# Reading a Minibinder Interface on 8-oxo-dGTP Diphosphatase

A tyrosine, with its broad ring and polar tip, sits among valine, isoleucine and glutamate side chains on the strands of our target, an 8-oxo-dGTP diphosphatase from Bacteroidota. Facing it is a helical minibinder of 63 residues.

Target sequence: MINVVCAIIVIDNKILVTQRSGNMQMPFKWEFPGGKLEANESEIDCVKREIKEEINIEIEIIQKLTNSVHSYPTFTINLIPFLAYYVSGNIQLLEHLRHRFLKIDELSQLDWADADISIVRQIQALTI

Starting binder: NNEEEERAELTGKTAAPKQRRARREVRMLFKKLRRLQAEGEEEHAEEIQATRQMIIMLLFNQV

All structures and binding effects here are computed, not measured, and may be mistaken. Each trial mutates the working design, the best binder so far, and is compared with it.

## Trial 1

Problem: Binder Leu59, in helix 3, contacts target Val10 and Tyr85 and shares a backbone hydrogen bond with Asn13. What follows from mutating leucine 59 to aspartate?

Solution: Predicted affinity falls sharply, and the mutation is dropped. The binder can no longer be placed reliably, probably because burying a charge against these largely nonpolar neighbors is costly.

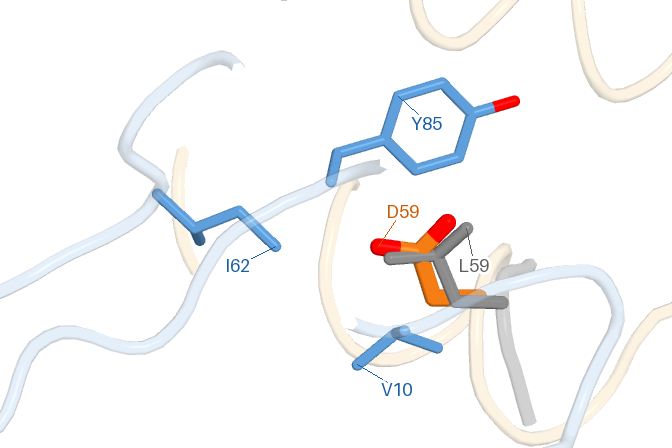
Leucine 59 (gray) to aspartate (orange), with target Val10, Ile62 and Tyr85 (blue). Throughout, dashed lines are the polar contacts of just the one model drawn; the discussion ignores those that don't recur across predictions.

## Trial 2

Problem: Against the same target residues, what about leucine 59 to alanine?

Solution: The binder is predicted to bind far more tightly, and Ala59 enters the working design. It keeps leucine's partners, so contacts alone do not explain the gain. A smaller nonpolar group may let the helix sit more comfortably.

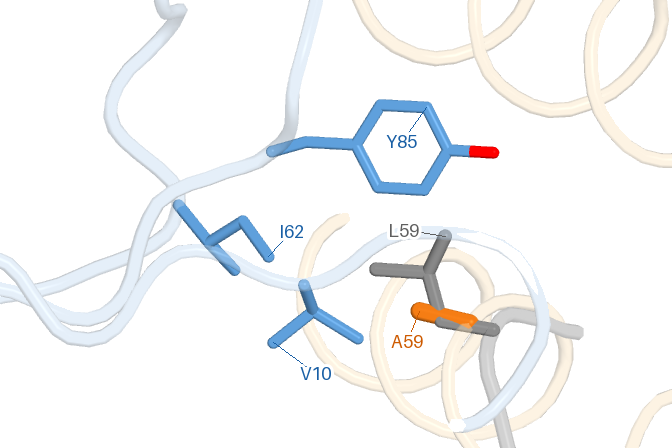
Leucine 59 to alanine, with target Val10, Ile62 and Tyr85.

## Trial 3

Problem: Binder Arg27, in helix 2, grazes target Val87. Does mutating arginine 27 to isoleucine matter?

Solution: Predicted affinity holds steady, so arginine stays. Isoleucine only brushes target Tyr85. The binder shifts, and its Arg23 trades target Ile11 and an Asp12 salt bridge for hydrogen bonds to the Tyr86 and Val87 backbone, perhaps an even exchange.

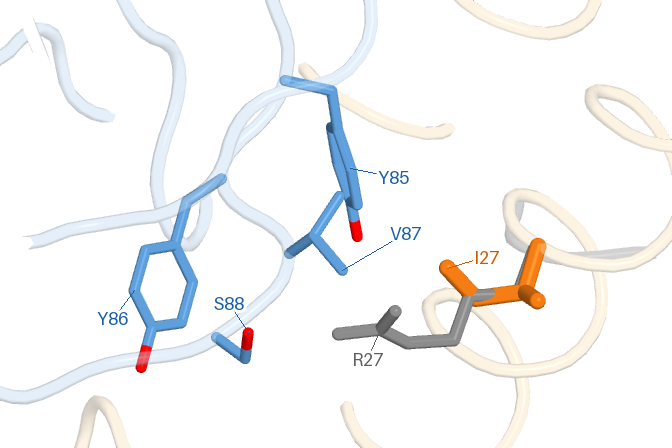
Arginine 27 to isoleucine, with target Tyr85, Tyr86 and Val87.

## Trial 4

Problem: In helix 1, binder Arg7 rests against target Ile91. How does arginine 7 to tyrosine fare?

Solution: Predicted affinity is about the same, and Arg7 remains. The ring keeps that contact and adds target Asn90, but touching more of this loop apparently offers little.

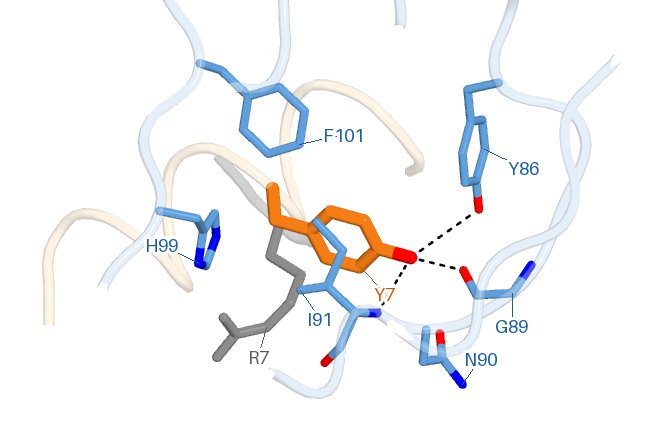
Arginine 7 to tyrosine, with target Asn90 and Ile91.

## Trial 5

Problem: Binder Phe30, in helix 2, spans target Glu60, Ile61, Ile62 and Tyr85. What does phenylalanine 30 to serine do?

Solution: This variant is predicted to bind far more weakly and is discarded. Serine reaches only target Tyr85, and its hydrogen bond there probably cannot replace the ring's broad coverage. Binder Glu9 also comes near the like charge of target Asp12.

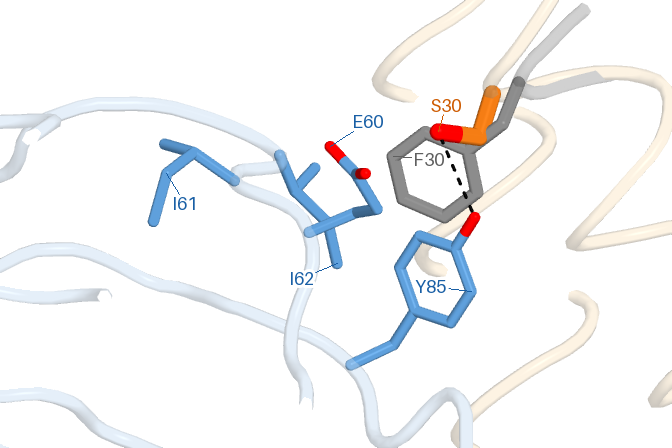
Phenylalanine 30 to serine, with target Glu60, Ile61, Ile62 and Tyr85.

## Trial 6

Problem: One helical turn away, binder Val26 meets target Tyr85. What if we mutate valine 26 to tryptophan?

Solution: Predicted affinity falls steeply, so valine stays. Tryptophan touches target Tyr85 and Val87, but binder Arg23 loses target Ile11 and binder Phe30 loses target Ile61. Its bulk seems to unsettle its neighbors.

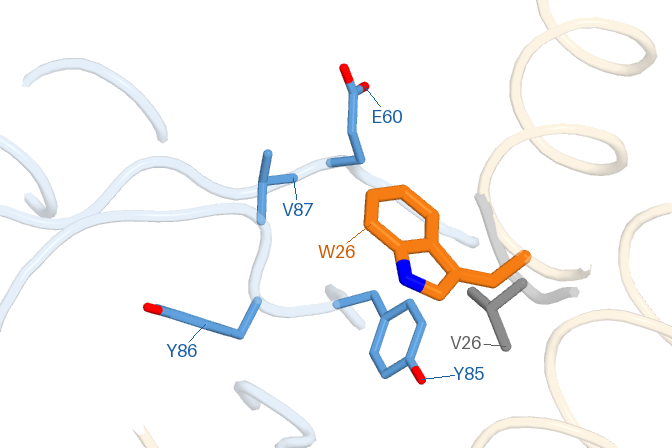
Valine 26 to tryptophan, with target Tyr85 and Val87.

## Trial 7

Problem: In helix 1, binder Glu3 skims target Arg98 and His99, and binder Glu6 meets target Phe101. In helix 3, binder Ile56 contacts target Ile62 and Leu83. What comes of combining glutamate 3 to tryptophan, glutamate 6 to serine and isoleucine 56 to phenylalanine?

Solution: Much weaker binding is predicted, and none is kept. Tryptophan settles against target His99, serine scarcely reaches His99 or Phe101, and phenylalanine leaves Ile62, contacting Leu83, Leu126 and Thr127. Lost packing may be responsible, but no single mutation can be blamed.

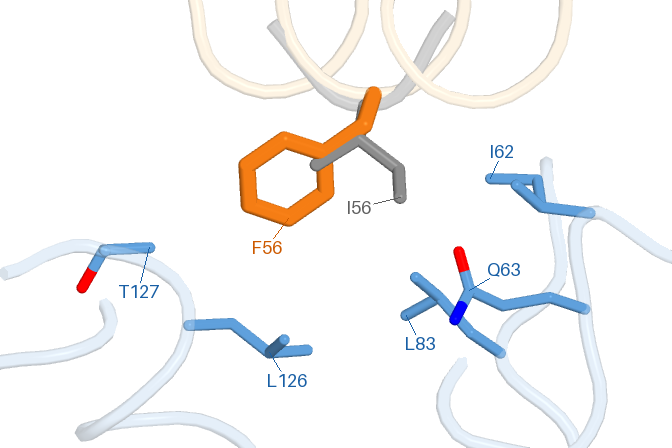
Isoleucine 56 to phenylalanine, with target Ile62, Leu83, Leu126 and Thr127.

## Trial 8

Problem: Binder Arg27 still makes only glancing contact with target Val87. How does arginine 27 to methionine compare?

Solution: Predicted affinity hardly moves, leaving the working design unchanged. Methionine does lie against target Val87, but this position seems peripheral, as the isoleucine result also suggests.

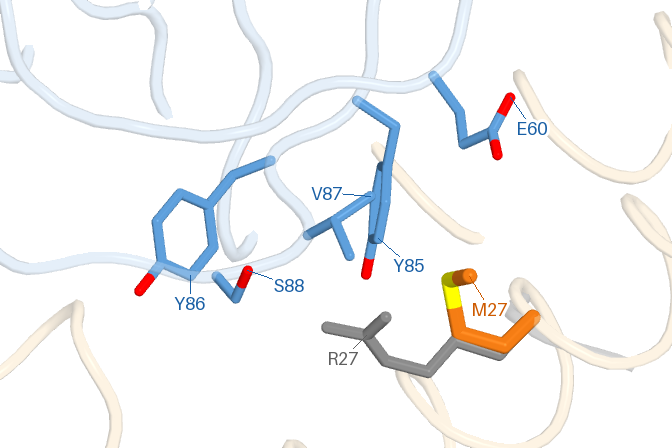
Arginine 27 to methionine, with target Tyr85 and Val87.

## Trial 9

Problem: Binder Arg52, in helix 3, touches target Ile62 and Gln63 and hydrogen-bonds to the Ile62 backbone. What is the effect of arginine 52 to glutamine?

Solution: The variant is predicted to bind about as tightly, and Arg52 stays. Glutamine loses target Gln63 but preserves the Ile62 contact and hydrogen bond, suggesting that the charge is dispensable.

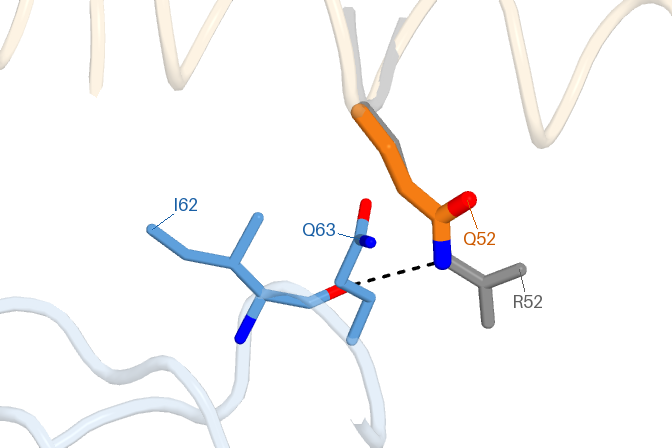
Arginine 52 to glutamine, with target Ile62 and Gln63.

## Trial 10

Problem: Return to binder Phe30, covering target Glu60 through Ile62 and Tyr85. What happens with phenylalanine 30 to methionine?

Solution: Predicted affinity is roughly level, and phenylalanine remains. Methionine retains target Glu60 and Ile62, while contacts elsewhere come and go. A long nonpolar chain can apparently stand in for the ring.

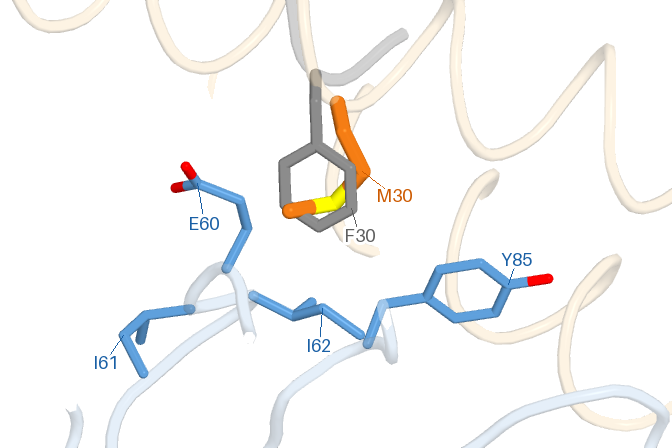
Phenylalanine 30 to methionine, with target Glu60, Ile62 and Tyr85.

## Trial 11

Problem: Binder Phe60, in helix 3, nestles among target Val10, Ile15, Ile104 and Thr127. How does the design respond to phenylalanine 60 to isoleucine?

Solution: It is predicted to bind more weakly, so Phe60 stays. Isoleucine keeps target Val10 and Ile104 but misses Ile15 and Thr127, probably underfilling this hydrophobic patch.

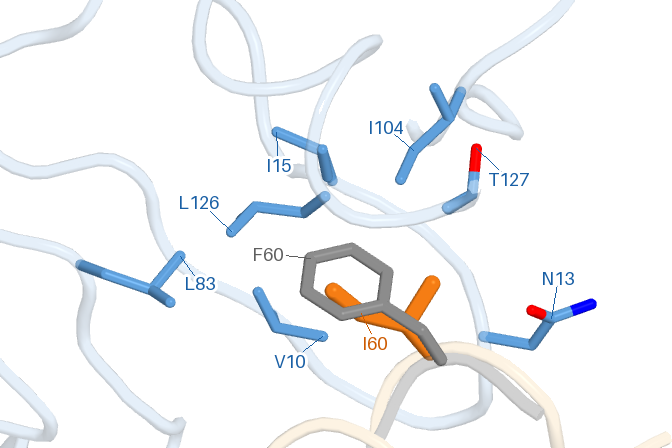
Phenylalanine 60 to isoleucine, with target Val10, Ile15, Ile104 and Thr127.

## Trial 12

Problem: With binder Phe30 still across target Glu60 through Ile62 and Tyr85, what should we expect from phenylalanine 30 to valine?

Solution: Predicted affinity falls, and valine is set aside. It touches only target Glu60. Reach seems important, since phenylalanine and methionine extend to target Ile62, whereas valine and serine do not.

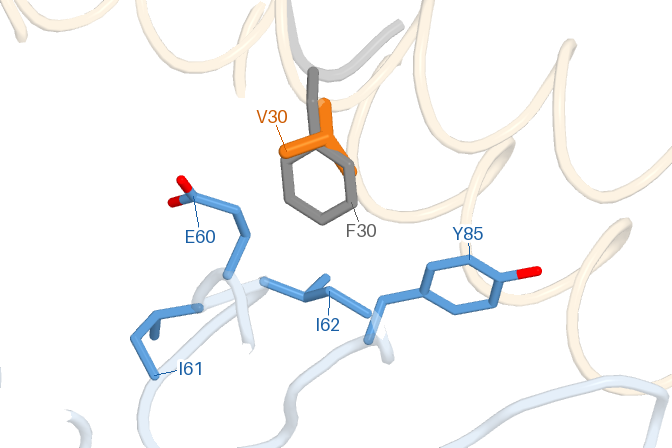
Phenylalanine 30 to valine, with target Glu60, Ile62 and Tyr85.

## Trial 13

Problem: Binder Glu9, in helix 1, has no lasting contact with the target. Does glutamate 9 to methionine change anything?

Solution: Predicted affinity rises, and Met9 joins the working design. It lies against target Phe101, while binder Glu6 gains a hydrogen bond to target His99 and binder Leu10 loses target Ile11. Methionine's flexible, sulfur-containing chain suits aromatic rings, which may explain the gain.

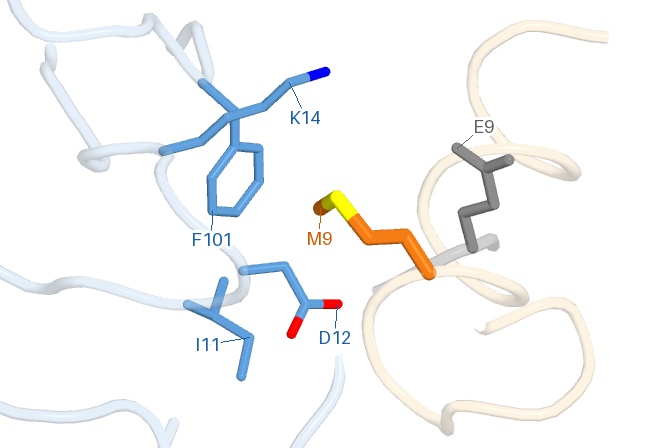
Glutamate 9 to methionine, with target Asp12 and Phe101.

## Trial 14

Problem: Binder Arg34, in helix 2, forms a salt bridge with target Glu60. Where does arginine 34 to lysine lead?

Solution: Predicted affinity is essentially unchanged, and Arg34 is retained. Lysine makes the same bridge, so either positive group appears adequate.

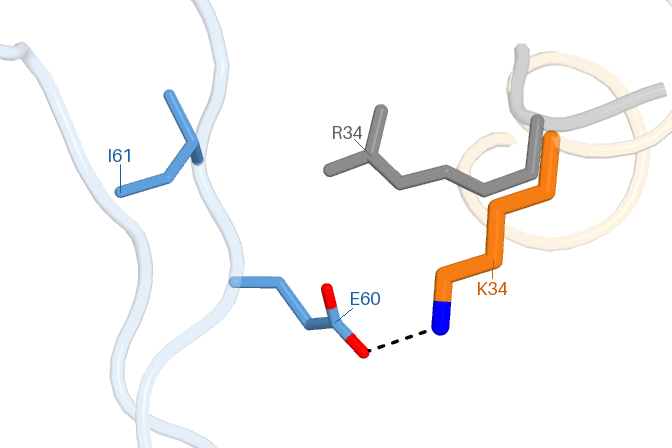
Arginine 34 to lysine, with target Glu60 and Ile61.

## Trial 15

Problem: Binder Glu6 and Leu10 both touch target Ile91 and Phe101; the glutamate also hydrogen-bonds to target His99, and the leucine meets target Tyr86. Binder Phe60 now contacts target Val10, Ile15, Ile104 and Leu126. What results from glutamate 6 to lysine, leucine 10 to isoleucine and phenylalanine 60 to tryptophan together?

Solution: Predicted affinity falls a long way, and all are dropped. Lysine touches only target His99, without the hydrogen bond. Isoleucine adds target Ile11 and a backbone hydrogen bond to Tyr86, while tryptophan trades target Leu126 for Ile123 and Thr127. Binder Ala59 loses target Val10, possibly through crowding, but the mutations' effects cannot be separated.

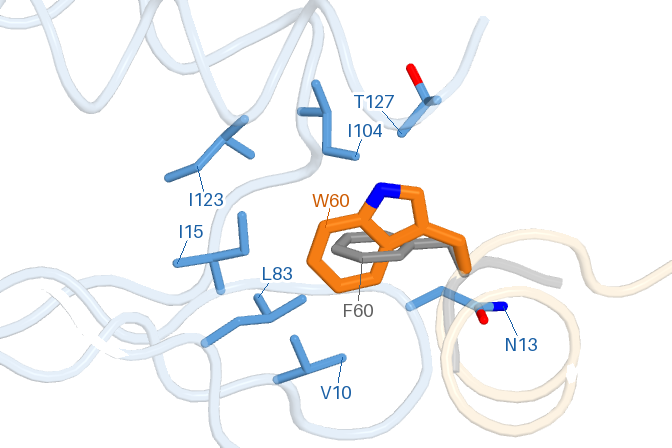
Phenylalanine 60 to tryptophan, with target Val10, Ile15, Ile104 and Ile123.

## Trial 16

Problem: Binder Glu6 contacts target Ile91, His99 and Phe101. In the binder's loops, Ala16 has no regular partner, and Gln62 brushes target Leu126 and Thr127. How do glutamate 6 to threonine, alanine 16 to threonine and glutamine 62 to leucine fare together?

Solution: The combination is predicted to bind more tightly and becomes the working design. Binder Thr6 keeps glutamate's partners and its hydrogen bond to target His99. Binder Thr16 stays unengaged, and the new leucine only grazes target Thr127. Elsewhere, binder Phe60 gains target Leu83 and binder Arg52 loses target Gln63. These contacts neither clearly explain the gain nor single out a mutation.

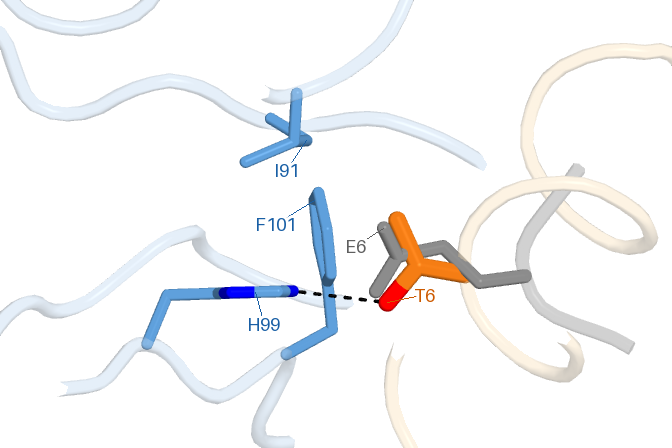
Glutamate 6 to threonine, with target Ile91, His99 and Phe101.

## What this target wants

The best design carries Thr6, Met9, Thr16, Ala59 and Leu62, and is predicted to bind far more tightly than the starting binder, with a confidently modelled interface.

Final binder: NNEEETRAMLTGKTATPKQRRARREVRMLFKKLRRLQAEGEEEHAEEIQATRQMIIMLAFNLV

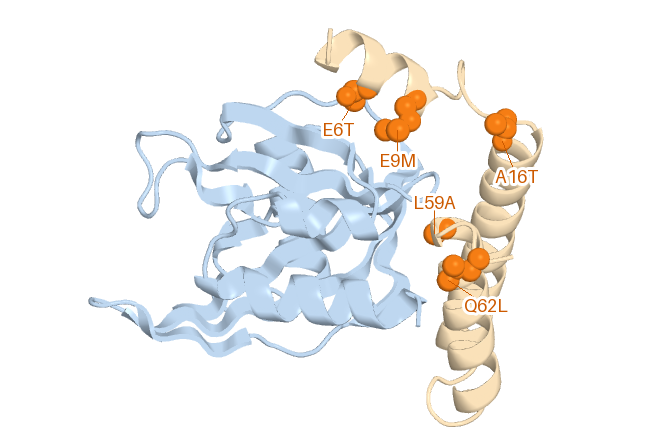
The final complex, with the target pale blue, the binder pale orange and side chains that differ from the start as orange spheres.

The predictions favor nonpolar side chains sized to their places. Binder position 30 needs the reach of phenylalanine or methionine toward target Ile62. Position 60 does best with phenylalanine among target Val10, Ile15 and Ile104, while position 59 prefers a small alanine against target Val10 and Tyr85. Binder Val26, Ile55 and Ile56 complete this core, and binder Met9 and Leu10 cover target Phe101.

Around the core, the favored designs keep a positive charge at position 34 for target Glu60, a hydrogen-bond donor at 52 for the target Ile62 backbone, and a partner at 6 for target His99. Binder positions 7 and 27 tolerate the replacements tried. The predictions argue against aspartate or leucine at 59, tryptophan at 26, short side chains at 30 and isoleucine at 60.